Client: A lone proline sits in a loop at this site on antibiotic biosynthesis monooxygenase from Actinomycetes, and my binder is a nanobody that packs against it.

The target, possibly one domain of the protein, is: MQTSMRVRGQLVCRTPEELATVLEALPLHAELTRKEPGCVSFEVSRTEDPYVFDVDEVFVDASAYELHRQRLAASEWGRRTAGVERRYAVEESTHTDG

The starting nanobody is: QVQLVETGGGSVQAGDSLTLSCAASERISNVVLYGWYRQVPGKEREPVAALRVSNGRTNYADSVEGRFTISRDNAKNTMYLRMSSLKPEDTAVYYCAAVQRINGDYYISYWGQGTQVTVSS

Backbone model:
Amino acid sequence: MQTSMRVRGQLVCRTPEELATVLEALPLHAELTRKEPGCVSFEVSRTEDPYVFDVDEVFVDASAYELHRQRLAASEWGRRTAGVERRYAVEESTHTDG
Amino acid sequence: QVQLVETGGGSVQAGDSLTLSCAASERISNVVLYGWYRQVPGKEREPVAALRVSNGRTNYADSVEGRFTISRDNAKNTMYLRMSSLKPEDTAVYYCAAVQRINGDYYISYWGQGTQVTVSS
Repeated sequence: MQTSMRVRGQLVCRTPEELATVLEALPLHAELTRKEPGCVSFEVSRTEDPYVFDVDEVFVDASAYELHRQRLAASEWGRRTAGVERRYAVEESTHTDG
Repeated sequence: QVQLVETGGGSVQAGDSLTLSCAASERISNVVLYGWYRQVPGKEREPVAALRVSNGRTNYADSVEGRFTISRDNAKNTMYLRMSSLKPEDTAVYYCAAVQRINGDYYISYWGQGTQVTVSS
């Protein structure tokens, strides 16, 4: 039995400056994340609140997710958006007996 | 139970090519992604290459892009990693895996035992 790692939640901008930063940096961040061979799925979408983004990400396992987090910490995205609030829930998905 | 078996590892010189194979003991249903991973002793396993089943797209770690190619032979339940222009930094144990989607959730269903690749300068 193996598990995937799923991250769901919201990225919440509090100022016009944070929003502008996210909008500018997100396309490259999304491209780099989707190119990670450990990334199964990566979706970030706008909500009815222009300052809030829905996030839904899936990684092959906890190790792949940890490597993703380490890459983020060292990335332009990580540096530029460090102050932006993240309301994330991290979930392990398991395949159980029937 | 389905098992993945990696083969094709060995010792080679920098600049050489090597092809790894990953054979499944039987067909695996509901696979959305096949992947190759590698692990250097003392470090975490890292993703190297992925093949996405729905559209055939492939993705690679930056360190191997342009040098490695993942491919699949559906008739033989076998996935491959063609590695060219090998560098000493590519030395690792290489693993393959399949990710299934079952009832809307994603699971890594299988990992092989690994195959050692050693690249000498």

Consultant: Every structure and binding effect here is inferred by computation, not observed. Numbering runs sequentially along each chain, not by an antibody scheme, and residues are the nanobody's unless I assign them to the target.

That proline is target Pro37, met by framework Pro47 and by Ala50 of the CDR2 loop. Framework Tyr37 rests on target Val60, while the CDR3 loop reaches target Ser4, Val40 and Val58. Each mutant is compared with the parent sequence, meaning the best design so far.

Client: What does p.Ile108Thr do in CDR3?

Consultant: The modelled interaction gets much stronger, and this becomes the parent sequence. Isoleucine lies against target Gln2 and Val60, whereas the smaller, polar threonine only brushes target Ser4 and His95. The Asp105 backbone gains a hydrogen bond to target Arg6, and Tyr107 replaces Tyr106 on target Val40 and Val58. The benefit may come from the loop resettling.

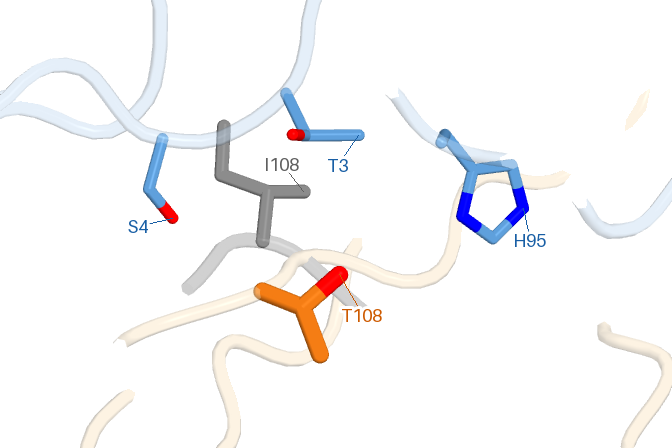
The p.Ile108Thr swap near target Thr3, Ser4 and His95, with the old binder laid onto the new pose (old side chain gray, new orange, target blue). Only one of the repeated predictions is pictured each time, with dashes for its possible hydrogen bonds; only those that persist from model to model count as bonds in the text.

Client: And p.Arg52Phe/p.Tyr106Phe, in CDR2 and CDR3?

Consultant: The pair is predicted to diminish binding sharply, and no reliable pose emerges. Arg52 donates hydrogen bonds to the target backbone at Arg34, Glu36 and Cys39, which a phenyl ring cannot do. That is a plausible cause, but Tyr106, which grazes target Arg6 and Ser93, also loses its hydroxyl.

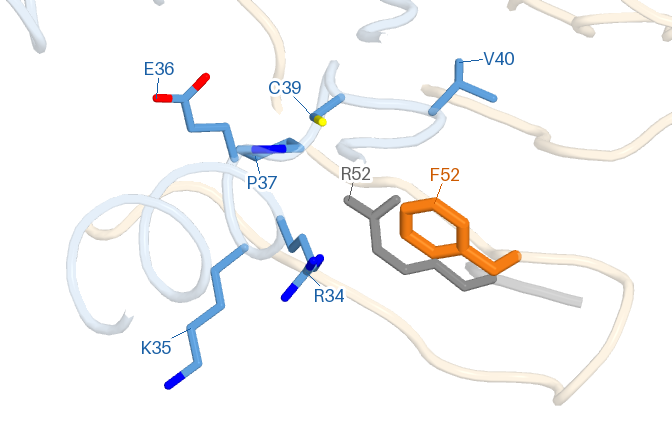
The p.Arg52Phe swap beside target Arg34, Glu36 and Cys39.

Client: How about p.Ser109His in CDR3?

Consultant: The modelled interaction gets far weaker. Ser109 hydrogen-bonds to target Ser4, while the mutant cannot be placed with confidence. Perhaps the ring is too bulky here.

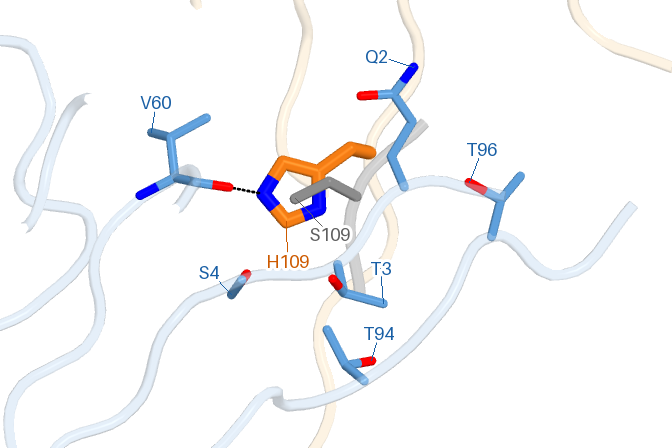
The p.Ser109His swap with target Gln2, Ser4 and Val60.

Client: What happens with p.Arg52Lys/p.Asp105Gln?

Consultant: Together they are predicted to boost binding, and both are carried forward. Lys52 keeps only the bond to the backbone of target Arg34, and Gln105 merely skims target Arg6, where the Asp105 backbone makes a hydrogen bond. Tyr106 takes target Val40 and Val58 back from Tyr107 and also leans on target Arg6. That packing may help, but neither swap can be credited alone.

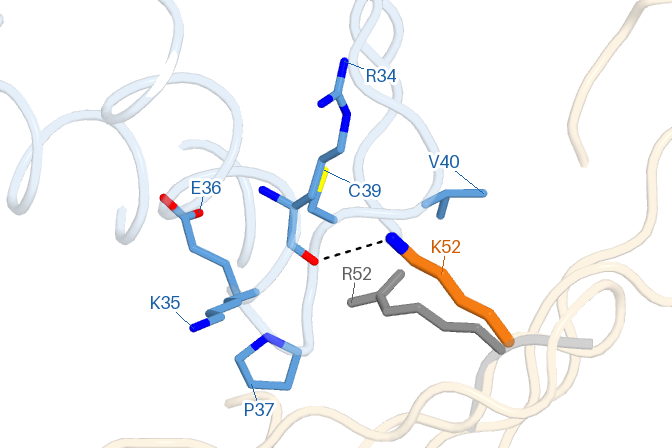
The p.Arg52Lys swap beside target Arg34, Glu36 and Cys39.

Client: What about p.Ser109Ala?

Consultant: Predicted binding falls steeply. The residue itself only trades a glancing contact with target Met1 for one with target Gln2, which explains little. However, Tyr106 leaves target Arg6 and Val40, and Gly104 loses its backbone bond to that arginine, so serine may support the loop's shape.

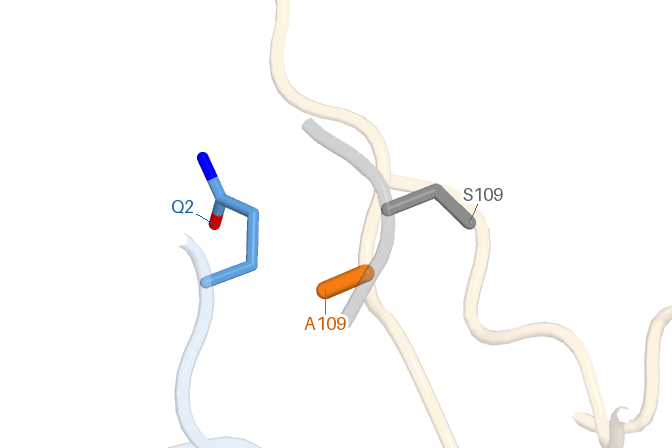
The p.Ser109Ala swap next to target Gln2.

Client: And restoring isoleucine with p.Thr108Ile?

Consultant: That makes the modelled interaction much weaker. In the present parent sequence, Thr108 hydrogen-bonds to target Ser4 and the backbone of target Val60, while also nestling against that valine. Isoleucine packs against target Gln2 and Val60 without those bonds. The spot seems to suit a branched side chain carrying a hydroxyl.

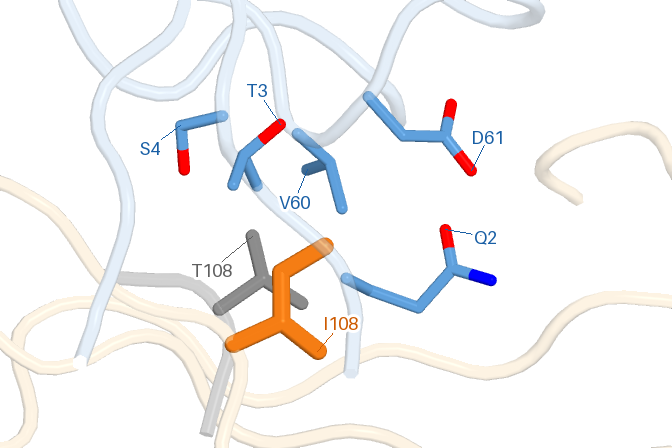
The p.Thr108Ile swap among target Gln2, Ser4 and Val60.

Client: How does p.Tyr106Asp fare?

Consultant: It is predicted to diminish binding greatly. Tyr106 covers target Arg6, Val40 and Val58, and its backbone bonds to target Ser4. The mutant adopts a different pose, with Asp106 in a salt bridge to target Arg69. A short, charged side chain is presumably a poor cover for valines.

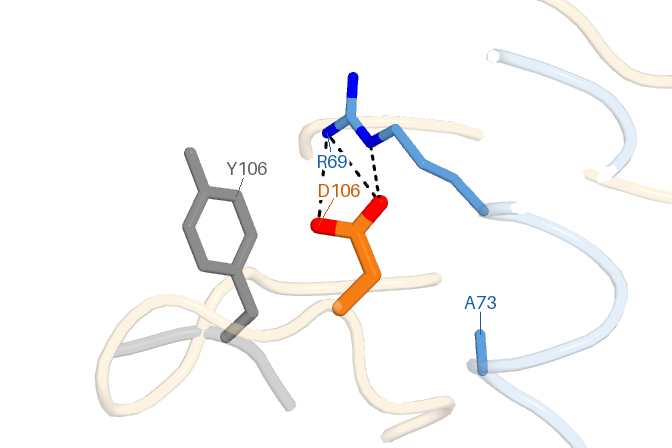
The p.Tyr106Asp swap with target Arg69 and Ala73, the old binder laid onto the new pose.

Client: What of p.Gly104Ala, earlier in CDR3?

Consultant: The modelled interaction weakens markedly. The backbone bond to target Arg6 survives, but Tyr106 comes off target Arg6, Val40 and Val58. Glycine permits backbone angles that other residues resist, so even a methyl group may reshape the loop.

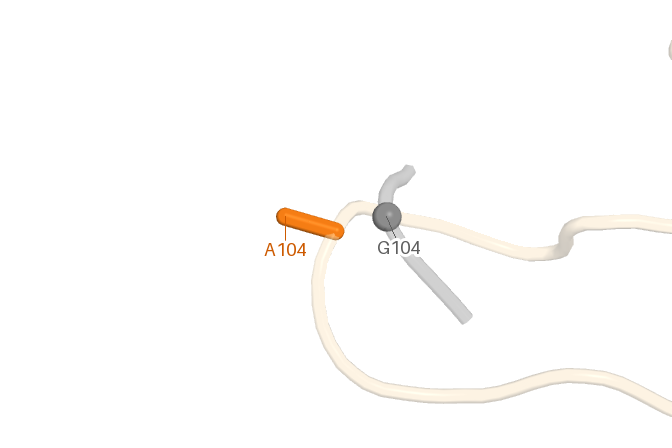
The p.Gly104Ala swap, with no target residue near enough to draw.

Client: And p.Gly104Glu?

Consultant: This is predicted to diminish binding, though less than alanine. Again the backbone bond to target Arg6 stays and Tyr106 loses its packing. Since glutamate is larger than alanine, bulk alone does not seem to set the penalty.

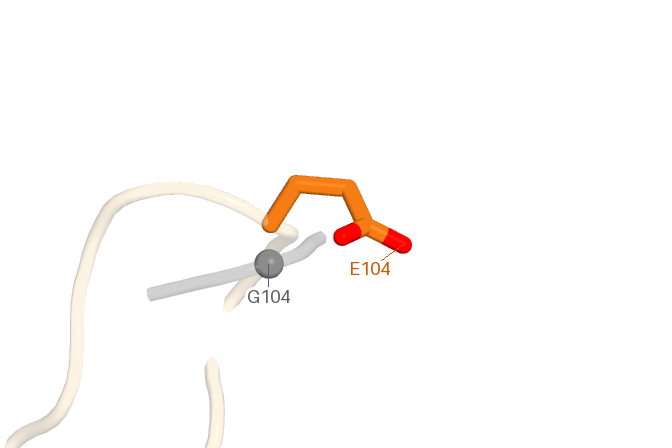
The p.Gly104Glu swap, with no target residue in drawing range.

Client: What does p.Tyr106Glu give?

Consultant: A weaker modelled interaction, though the drop is smaller than with aspartate. The pose changes here too, and a salt bridge to target Arg69 replaces the ring's contacts. Neither acid appears to make up for the lost packing.

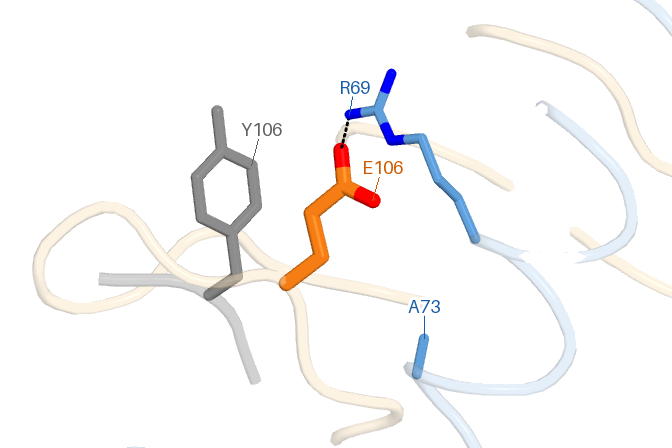
The p.Tyr106Glu swap with target Arg69 and Ala73, the old binder laid onto the new pose.

Client: How about p.Val99Ile, at the base of CDR3?

Consultant: Binding is expected to diminish. Isoleucine keeps valine's contact with target Val40 and adds target Val60, but Tyr106 slips off target Arg6 and Val40, and Gly104 loses its bond. The extra carbon may crowd the loop's arrangement.

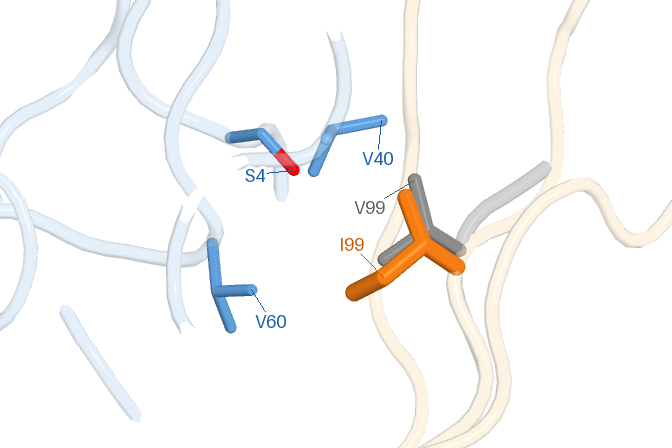
The p.Val99Ile swap near target Ser4, Val40 and Val60.

Client: And p.Tyr107Pro/p.Ser109Ala?

Consultant: The modelled interaction gets far weaker, with no dependable pose. In the parent sequence, Tyr107 rests on target Met1 and Ser109 grazes it. The alanine swap is already costly alone, so proline's share is unclear from this mutant.

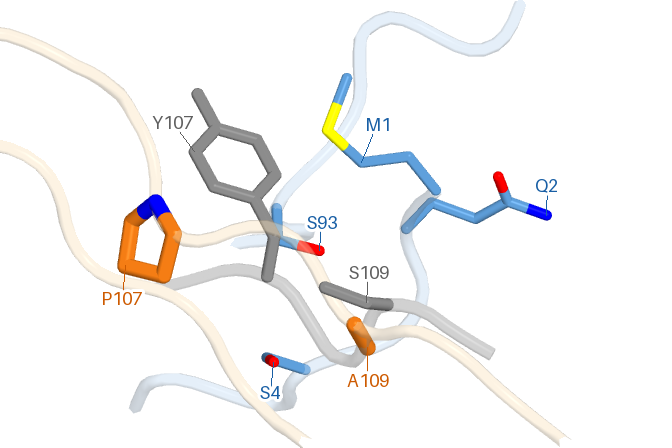
The p.Tyr107Pro/p.Ser109Ala mutant laid onto the earlier pose, with target Met1, Gln2, Ser4 and Ser93.

Client: What about p.Asn55Asp/p.Tyr107Pro?

Consultant: This pair is also predicted to diminish binding severely, again leaving the pose uncertain. Asn55, in CDR2, has no lasting target contact. Proline removes the ring that meets target Met1, restricts the backbone and lacks an amide hydrogen, any of which could upset CDR3.

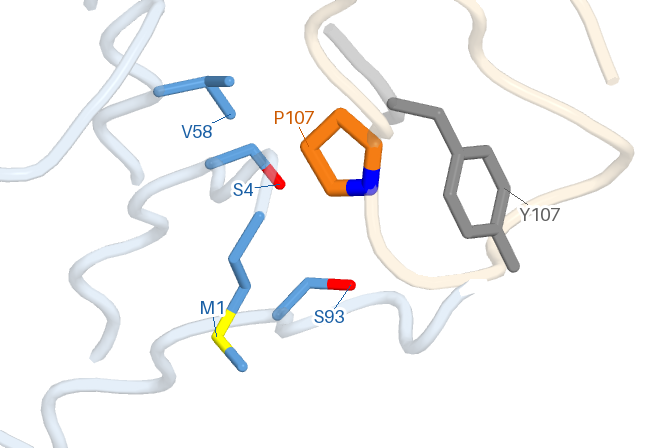
The p.Tyr107Pro swap with target Met1, Ser4, Val58 and Ser93.

Client: And p.Asn55Asp by itself?

Consultant: Predicted binding is essentially unchanged, and the parent sequence stays. Neither side chain holds a contact with the target, which points to proline as the cause of the preceding loss.

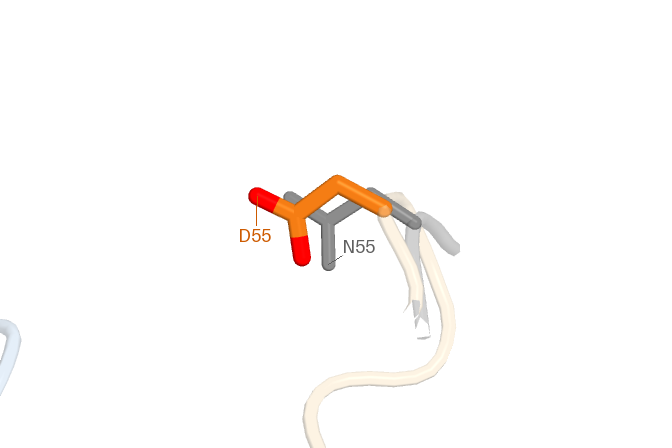
The p.Asn55Asp swap, with no target residue close enough to show.

Client: What does p.Arg57Asp do in CDR2?

Consultant: The modelled interaction holds about level, and the swap is not kept. Reversing the charge removes a faint contact with target Lys35. Tyr107 gains target His95, while Thr108 loses its bonds to target Ser4, so those bonds may not be the whole of threonine's value.

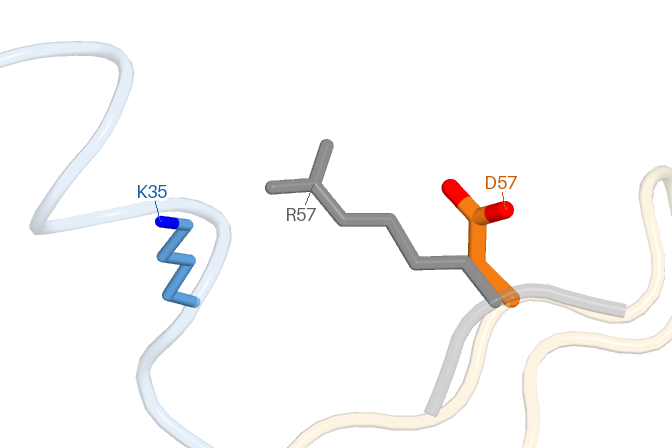
The p.Arg57Asp swap near target Lys35.

Client: How does p.Gly104Gln turn out?

Consultant: The modelled interaction gets weaker. Glutamine retains the backbone bond to target Arg6, yet Tyr106 is dislodged as with alanine and glutamate. Small, acidic and neutral polar replacements share this effect, suggesting that glycine's backbone freedom is what matters.

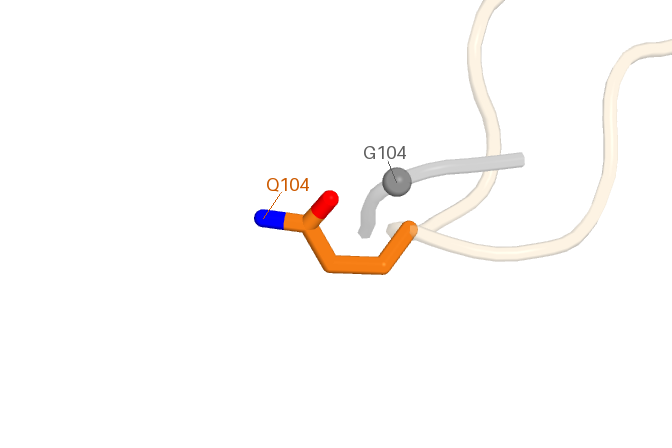
The p.Gly104Gln swap, with no target residue near enough to appear.

Client: And p.Tyr110Glu, at the end of CDR3?

Consultant: It is predicted to boost binding, and it is kept. Tyrosine makes no steady contact, whereas glutamate lies against target Met1 and hydrogen-bonds to its backbone. Gln100 also gains contact with that methionine. An acid may suit the positively charged amino terminus, although that charge would be absent if the natural chain begins earlier.

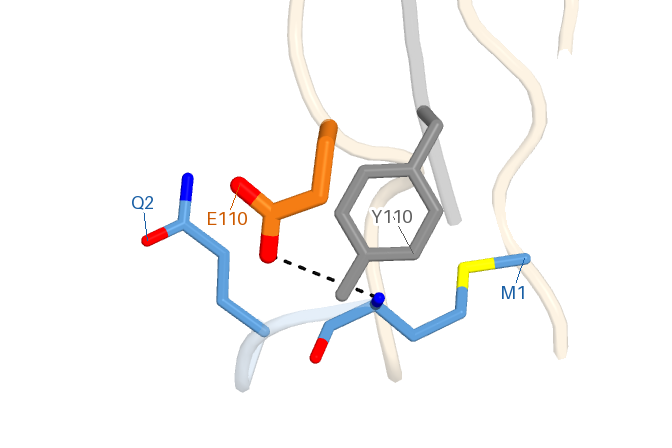
The p.Tyr110Glu swap beside target Met1 and Gln2.

Client: Which design comes out best overall?

Consultant: The one carrying p.Arg52Lys/p.Asp105Gln/p.Ile108Thr/p.Tyr110Glu. Its modelled interaction is much stronger than the starting nanobody's, and its interface is predicted with confidence.

Its sequence is: QVQLVETGGGSVQAGDSLTLSCAASERISNVVLYGWYRQVPGKEREPVAALKVSNGRTNYADSVEGRFTISRDNAKNTMYLRMSSLKPEDTAVYYCAAVQRINGQYYTSEWGQGTQVTVSS

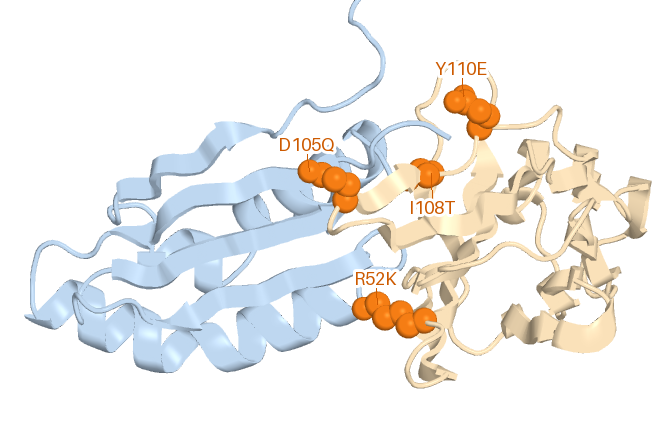
The final complex, with the target pale blue, the binder pale orange and side chains that differ from the start as orange spheres.

Client: So what does this target want from a binder?

Consultant: The predictions favor a CDR3 that pairs its backbone with target Gln2 and Ser4 while covering the nearby valines. That means tyrosine at 106 over target Arg6, Val40 and Val58, threonine at 108 to pack and hydrogen-bond at target Val60, and glutamate at 110 by target Met1. Val99, Gly104 and Ser109 appear to preserve that arrangement.

Outside CDR3, the favored design keeps a hydrogen-bond donor at 52 for the backbone of target Arg34, Pro47 and Ala50 against target Pro37, and aromatic Tyr37 and Trp111 on target Val60. Positions 55 and 57 tolerate aspartate. The predictions argue against acids at 106, proline at 107, isoleucine at 99 or 108, alanine or histidine at 109, and adding a side chain at 104.